Interviewer: How does an antibody grip a surface where small hydrophobic side chains lie among charges and exposed backbone? That is the problem on this antibiotic biosynthesis monooxygenase from a Caldilineaceae bacterium.

The target is: MAYFATFQGTAAEEHIDTVHEAVRILEQESQGQPGLIRYEFYQSAENPAIFLLFTIWESAADLRAHVASDAHERHVASLPQGAWAIPPVKTDWLRLD

The starting Fv is: VH: QVQLQESGPGLVKPSETLSLTCTVSGGSGSSLFWSWIRQPPGKGLEWIGYISYKGNSDYNPSLKSRVTISVDTSKKQFSLKLSSVTAADTAVYYCARPKAIFWFLASAIWGQGTMVTVSS VL: QSALTQPASVSGSPGQSITISCTGTSSDIYVFYDVSWYQQHPGKAPKFMIYDFDFRPSGVSNRFSGSKSGNTASLTISGLQAEDEADYYCSSVASPFRLAFGGGTKLTVL

Backbone model:
Amino acid sequence: MAYFATFQGTAAEEHIDTVHEAVRILEQESQGQPGLIRYEFYQSAENPAIFLLFTIWESAADLRAHVASDAHERHVASLPQGAWAIPPVKTDWLRLD
Amino acid sequence: QVQLQESGPGLVKPSETLSLTCTVSGGSGSSLFWSWIRQPPGKGLEWIGYISYKGNSDYNPSLKSRVTISVDTSKKQFSLKLSSVTAADTAVYYCARPKAIFWFLASAIWGQGTMVTVSS
Amino acid sequence: QSALTQPASVSGSPGQSITISCTGTSSDIYVFYDVSWYQQHPGKAPKFMIYDFDFRPSGVSNRFSGSKSGNTASLTISGLQAEDEADYYCSSVASPFRLAFGGGTKLTVL
């Protein structure tokens, strides 16, 4: 059964452009990860500091493996300290039937 | 498997600078973060700080005014400098290669440690 | 910023299960976001035992398990053996990219 998770974070004001570029690269580098169905970043139209990642995976274990992947570690390493004013918070979702 | 080896003087005089090098060998993956941890004799572990492959770094606030971590990727080495040492800086010093889980740098791989004594 | 609190010592008999706790004291959203556990025998470097609260790295015995409830992470050792006698440390985020270690727990196997 598919696993739905979102991550929402707020970039520090001085790092909005840095976070934007980093998440764009992460989205590109995440394509082809085992079990990945959908991986899309969005920026809030109301507040440019807010970023949302929408993901769908074949299983929760696939997301855990992605978080431990080289692509994800490169993403984390590319960011300066304090890039996120509010770090990304995961929310799990159930698909409405 | 990545292996880490600390090197440097085992004895440092008070008020001088403690300087250690960690040499990275082996492994098939990229190492993107490096860190230092220390442990005074008979006491607990104390995180010192980290550096990333891009040169981003941060330190334990209690040491920040005296510590610098640097990296030389061409030599596969990273270093620790701790200035103005006192007897309180006597410890086993470990280098480590963290695994990053978001902003949490879990200390996945450790060197064997090197004892540094601060004494006259 | 949070401190991590561990009991100073725990003890158990061979074959029993024991649990070592690690409690965060801050309600900050970064703090206690993830916890790792380390085993250290005298004179040796720490060994990476658990991360992400309950995940065992390759080569770690399934007698070691991790869990979380609220602001408390737990390391449970089942089938206690003499070689499990060691110091155990938890680690978590003090702030993004800054780590804290707990004070350590000495496990004695009686």
């Amino acid at each position: 059964m598919a696993y739905f998770a979102t991550f929402q974070g707020t970039a520090a004001e001085e790092h909005i452009d840095t976070v934007h570029e980093a998440v764009r690269i992460l989205e590109q580098e995440s394509q082809g990860q085992p079990g990945l169905i959908r991986y899309e970043f969005y920026q809030s139209a109301e507040n440019p500091a807010i970023f949302l990642l929408f993901t769908i995976w074949e299983s929760a274990a696939d997301l855990r493996a992605h978080v431990a992947s080289d692509a994800h570690e490169r993403h984390v390493a590319s960011l300066p300290q304090g890039a996120w004013a509010i770090p990304p918070v995961k929310t799990d979702w159930l698909r409405l039937d | 498997q990545v292996q880490l080896q600390e090197s440097g003087p085992g004895l440092v005089k008070p008020s001088e600078t403690l300087s250690l090098t960690c040499t990275v060998s082996g492994g098939s993956g990229s190492s993107l973060f490096w860190s230092w941890i220390r442990q005074p004799p008979g006491k607990g572990l104390e995180w010192i700080g980290y550096i990333s492959y891009k040169g981003n770094s941060d330190y334990n606030p209690s040491l920040k005014s005296r510590v610098t971590i640097s990296v030389d990727t061409s030599k596969k080495q990273f270093s620790l400098k701790l200035s103005s040492v006192t007897a309180a800086d006597t410890a086993v010093y470990y280098c480590a290669r963290p695994k990053a889980i978001f902003w949490f740098l879990a200390s996945a791989i450790w060197g064997q440690g090197t004892m540094v004594t601060v004494s006259s | 910023q949070s401190a991590l609190t561990q009991p100073a010592s725990v003890s158990g008999s061979p074959g029993q299960s024991i649990t070592i706790s690690c409690t965060g004291t801050s309600s900050d959203i970064y703090v206690f976001y993830d916890v790792s556990w380390y085993q250290q025998h005298p004179g040796k470097a720490p060994k990476f035992m658990i991360y992400d609260f309950d995940f065992r790295p390759s080569g770690v015995s399934n007698r070691f398990s991790g869990s979380k409830s609220g602001n408390t992470a737990s390391l449970t050792i089942s089938g206690l053996q003499a070689e499990d006698e060691a110091d155990y440390y938890c680690s978590s985020v003090a702030s993004p990219f800054r780590l804290a270690f707990g004070g350590g727990t000495k496990l004695t196997v009686l």

Designer: Every structure and binding effect here is computed, not measured. Antibody residues carry VH or VL and are numbered sequentially along each chain; the others belong to the target.

Interviewer: Tell me if VH F33Y, Y53L and K54Q with VL F97M compromise binding.

Designer: Yes, predicted binding is badly compromised. Originally, VH F33 rests against E73, V76 and A77, VH Y53 against A77, VH K54 against S78, and VL F97 against V76. All the swaps may disturb the fit to that helix, but no reliable pose emerges to show how. The starting design stays.

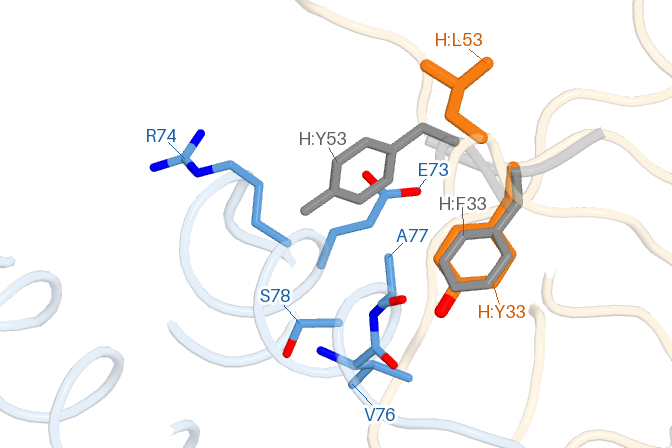
VH F33Y and Y53L near E73, V76 and A77, with old side chains gray, new ones orange and target residues blue. Only one of the repeated predictions is pictured each time, with dashes for its possible hydrogen bonds; the text follows the consensus of the predictions, so the two can differ.

Interviewer: True or false: VL D34Y with P96I would boost affinity.

Designer: True, predicted affinity rises sharply. Neither original residue holds a steady contact. Now VL I96 lies against P87 and VL Y34 grazes V67, while VH F102 gains a backbone hydrogen bond to V67 and trades H72 for P88. Added nonpolar surface plausibly suits proline and valine, though neither swap is isolated. Both carry forward.

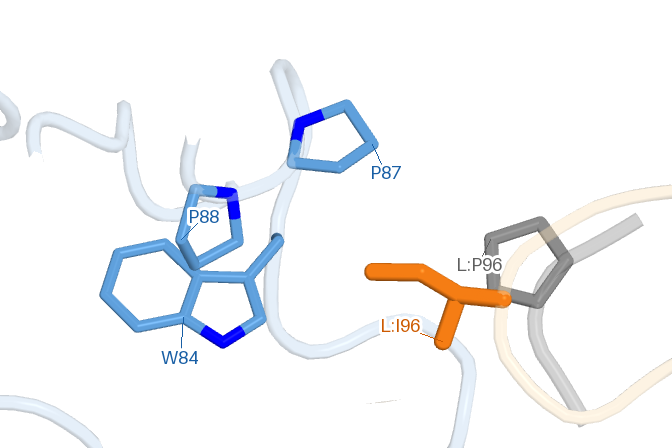
VL P96I near W84, P87 and P88.

Interviewer: What is the expected affinity change for VH P98R with VL Y30M?

Designer: A large decrease. VL Y30 covers P87 and hydrogen-bonds to the P88 backbone, and methionine lacks both its ring and its hydroxyl. VH P98 only brushes E73 but may shape its loop. The variant's placement is too uncertain to confirm either idea.

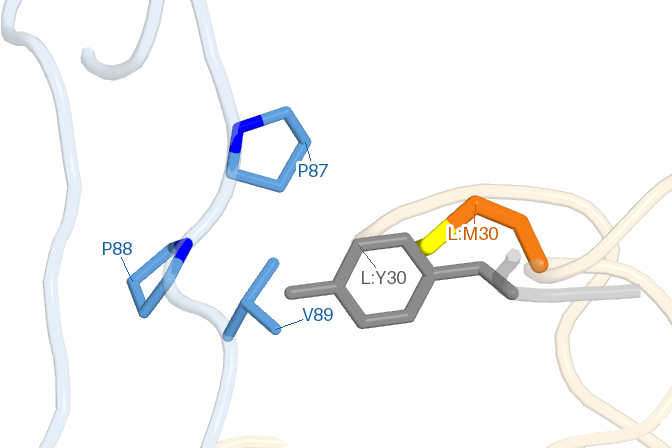
VL Y30M, overlaid on the earlier pose, near P87, P88 and V89.

Interviewer: Before I order VH N56L, D58N and F102M with VL F55L, do they hurt binding?

Designer: Yes, modelled binding suffers greatly. VH L56 keeps P80 but loses asparagine's hydrogen bond to the L79 backbone. VH M102 keeps F7 and V67 but releases P88. Elsewhere, the VH R97 salt bridge to E73 and the VL Y30 bond to P88 disappear. These losses apparently outweigh VH N58 hydrogen-bonding to Q81 and VL L55 settling against R64.

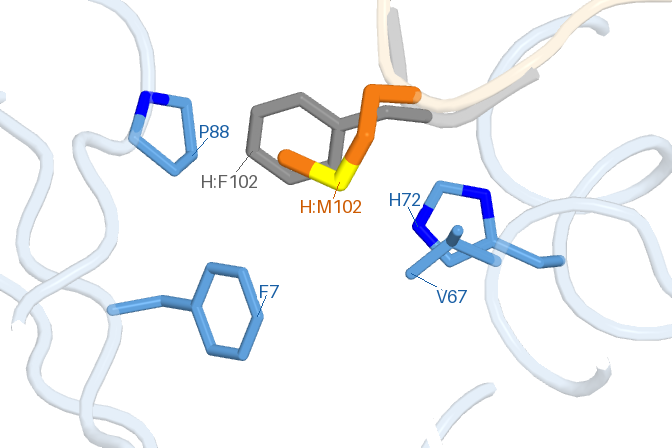
VH F102M near F7, V67 and P88.

Interviewer: Does VH D58Y with VL Y51K favour binding or disfavour it?

Designer: It strongly disfavours it, in the prediction. VH D58 sits against Q81, where tyrosine may be too bulky, while the framework residue VL Y51 has no lasting target contact. Without a dependable pose, the cause stays open.

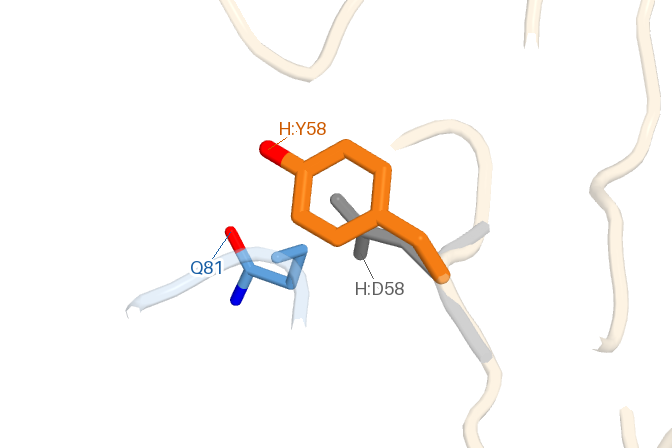
VH D58Y, overlaid on the earlier pose, near Q81.

Interviewer: Does VH N56F with F102Y undermine the best design so far?

Designer: Yes, it undermines predicted binding. VH F56 lies along L79 and P80 but gives up the hydrogen bond to L79. VH Y102 reaches K90, yet loses P88 and the backbone bond to V67. The added hydroxyl may displace the loop, though either swap could contribute.

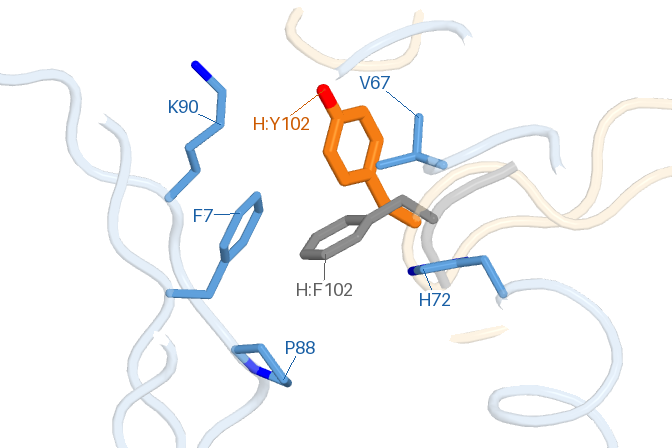
VH F102Y near F7, V67, P88 and K90.

Interviewer: Tell me if VL I29T with Y33N compromises binding.

Designer: Yes, computed binding weakens. VL I29 nestles against V89, which the smaller, polar threonine hardly reaches, and VL N33 loses tyrosine's light touch on K90. The VL Y30 bond to P88 also goes, suggesting that these neighbours help position it.

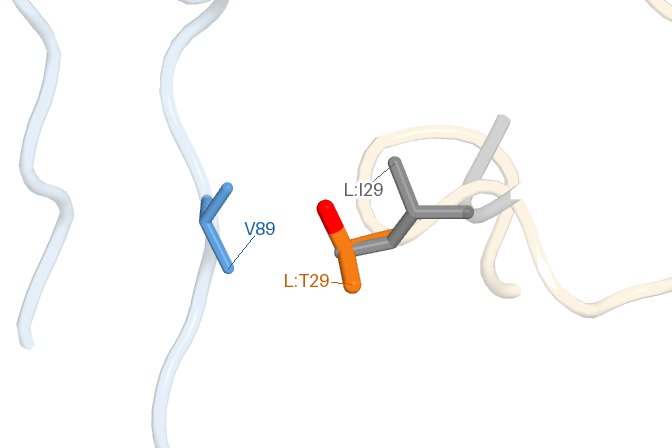
VL I29T near V89.

Interviewer: True or false: VH Y50L, Y53W and F102V with VL Y33L would boost affinity.

Designer: False; expected affinity drops steeply. Beforehand, VH F102 meets F7, V67 and P88, and VH Y53 meets A77, while VH Y50 skims Q81 and VL Y33 skims K90. Reshaping so many aromatic positions may spoil the fit, but there is no trustworthy pose to inspect.

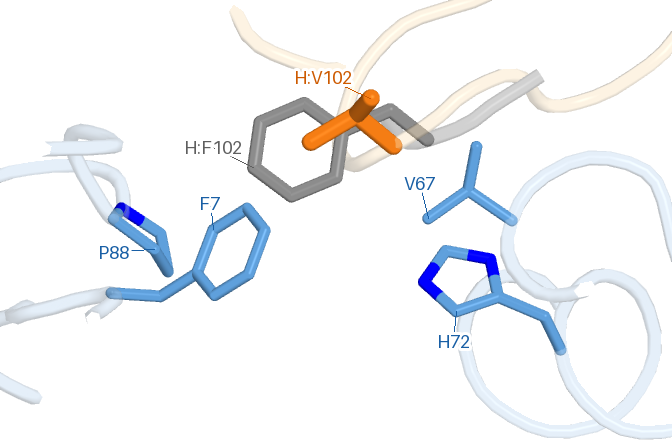
VH F102V near F7, V67 and P88.

Interviewer: What affinity change is expected for VH L32E, R97Y and A100K with VL Y30L?

Designer: A large predicted decrease, with no settled pose. VH L32 and A100 both fit against E73, and VH R97 forms a salt bridge with it. Glutamate could repel E73, lysine could crowd it, and tyrosine cannot replace arginine's charge. VL L30 also lacks a hydroxyl to offer the P88 backbone.

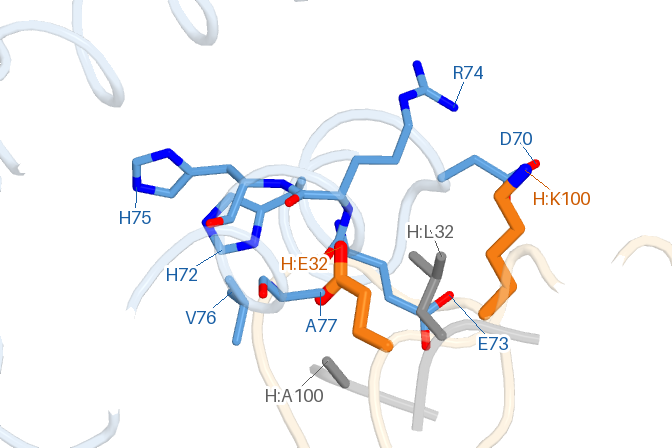
VH A100K and L32E, overlaid on the earlier pose, near E73, R74 and A77.

Interviewer: Before I put VL Y33L with Y51F on the order sheet, does it hurt binding?

Designer: Yes, predicted binding suffers. VL L33 loses the faint K90 contact, and VL position 51 makes no steady contact either way. VH F102 lets go of P88, and VL D52 loses its backbone hydrogen bond to R64, so the harm looks indirect.

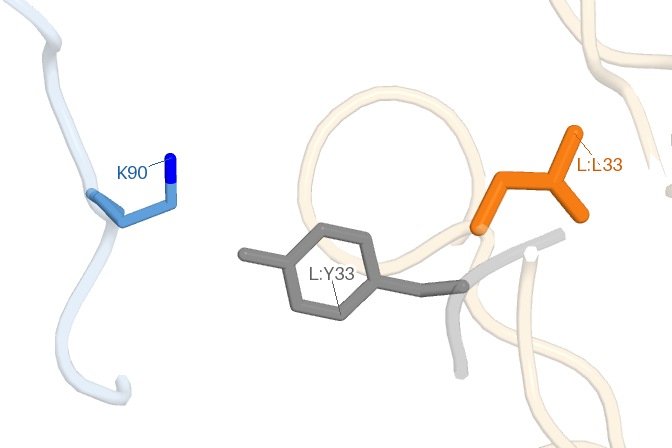
VL Y33L near K90.

Interviewer: Do VH F33L and Y50I with VL Y34R and D52S favour binding or disfavour it?

Designer: They heavily disfavour it in the model. VH L33 retains only A77, where the ring also spans E73 and V76. VL S52 forfeits the salt bridge and hydrogen bond to R64. VH I50 and VL R34 lose light contacts with Q81 and V67, respectively. Lost helix coverage and charge pairing probably both matter.

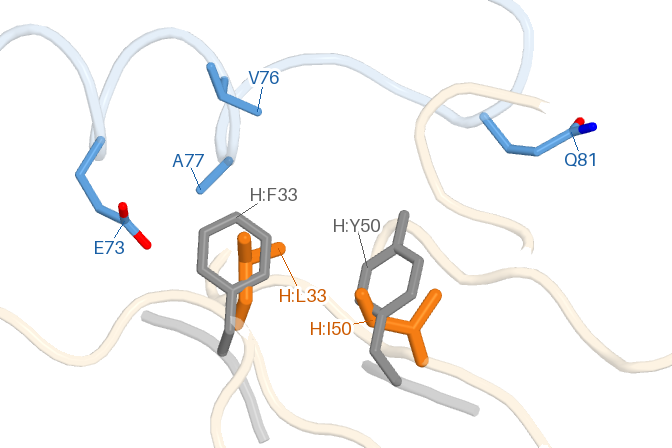
VH F33L and Y50I near E73, V76, A77 and Q81.

Interviewer: Do VH F33Y, S52F and K99S with VL Y30N undermine the best design so far?

Designer: Yes, predicted binding falls a long way. VH K99 bonds to the A68 backbone and pairs with E73; serine has neither its reach nor its charge. Larger residues at VH 33 and 52 might crowd A77, and VL N30 removes the ring from P87. This is inference, since the variant cannot be placed reliably.

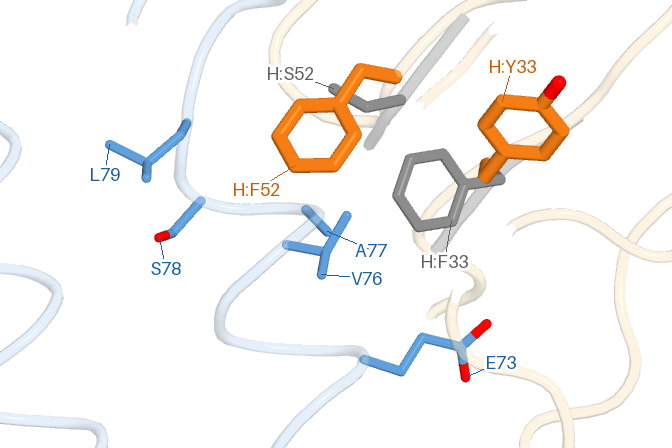
VH F33Y and S52F, overlaid on the earlier pose, near E73, V76 and A77.

Interviewer: Tell me if VH Y53I, R97N, P98Y and K99H compromise binding.

Designer: Yes, severely, by the prediction. The swaps remove the arginine and lysine that pair with E73, the proline between them, and the ring against A77. Leaving E73 without its positive partners is a plausible cause, though the new arrangement is unresolved.

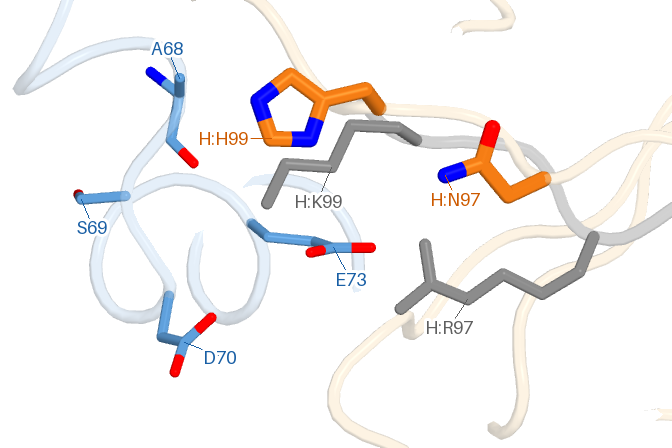
VH K99H and R97N near A68 and E73.

Interviewer: True or false: VH N56F, F102G and W103Y with VL F55L would boost affinity.

Designer: True, predicted affinity goes up, and all these swaps carry forward. VH F56 spreads across S78, L79 and P80 in place of a hydrogen bond. VH G102 sheds the ring's packing but keeps the backbone bond to V67. VH Y103 loses H75, retains V76, L79, W84 and P88, and adds a hydrogen bond to W84. VL L55 fits more closely against R64.

VH N56F and VL F55L also appear in losing variants, so context seems important. Smaller residues at VH 102 and 103 may seat the loop better together, but no variant isolates that.

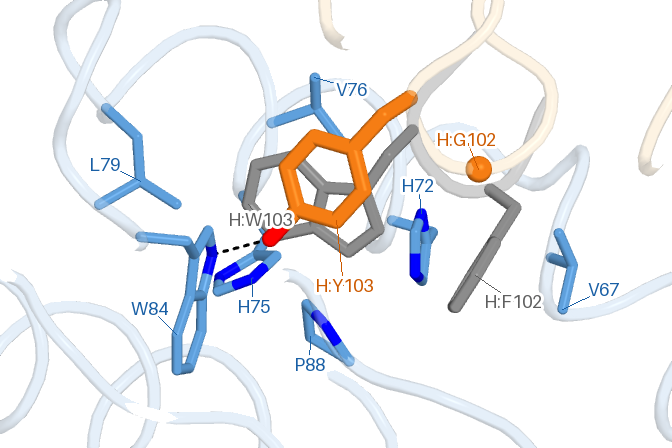
VH W103Y and F102G near V67, V76, L79, W84 and P88.

Interviewer: What is the expected affinity change for VH S57P with D58N?

Designer: A predicted decrease. Both positions keep their contact with Q81, faint for VH 57 and closer for VH 58. VL F97 loses V76, while VH S52 gains A77 and VH Y103 bonds to H75. Those mixed changes don't explain the decline.

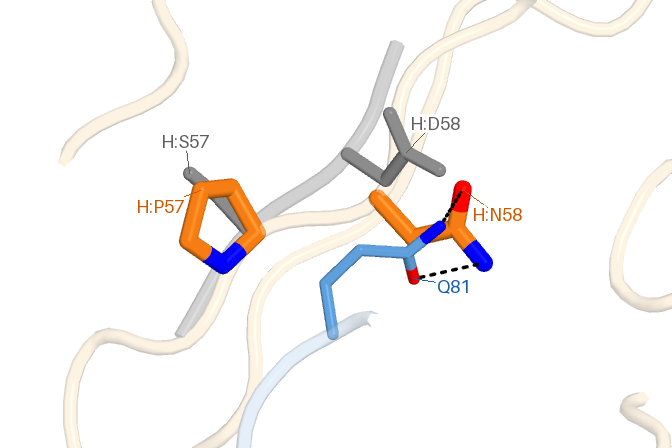
VH D58N and S57P near Q81.

Interviewer: Which design comes out best overall?

Designer: The one carrying VH N56F, F102G and W103Y with VL D34Y, F55L and P96I. It is predicted to bind far better than the start, with moderate confidence in its interface.

Its sequence is: VH: QVQLQESGPGLVKPSETLSLTCTVSGGSGSSLFWSWIRQPPGKGLEWIGYISYKGFSDYNPSLKSRVTISVDTSKKQFSLKLSSVTAADTAVYYCARPKAIGYFLASAIWGQGTMVTVSS VL: QSALTQPASVSGSPGQSITISCTGTSSDIYVFYYVSWYQQHPGKAPKFMIYDFDLRPSGVSNRFSGSKSGNTASLTISGLQAEDEADYYCSSVASIFRLAFGGGTKLTVL

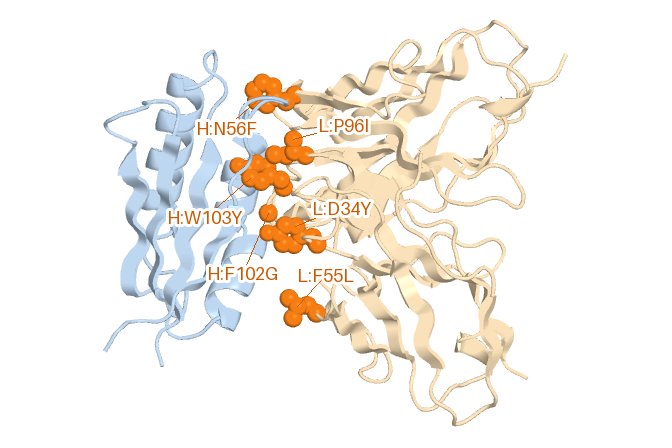
The final complex, with the target pale blue, the binder pale orange and side chains that differ from the start as orange spheres.

Interviewer: So what does this target want from a binder?

Designer: The predictions favour hydrophobic cover from E73 to P80, supplied by VH L32 and rings at VH 33, 53 and 56. They favour tyrosines that both pack and hydrogen-bond, VH Y103 at W84 and VL Y30 at P87 and P88, along with VL Y34 on V67 and branched side chains at VL 29 and 96 for V89 and P87. At VH 102, the backbone bond to V67 persists, and glycine serves alongside VH Y103.

They also favour matched charges: acidic VL D52 and D54 at R64, with VL L55 alongside, and basic VH R97 and K99 near E73, although those last salt bridges are not steady in the final model. Avoid stripping those charges, placing an acid beside E73, or replacing VH F33, VH D58, VL Y30 or VL Y33. Each caution rests on grouped swaps, so individual blame remains uncertain.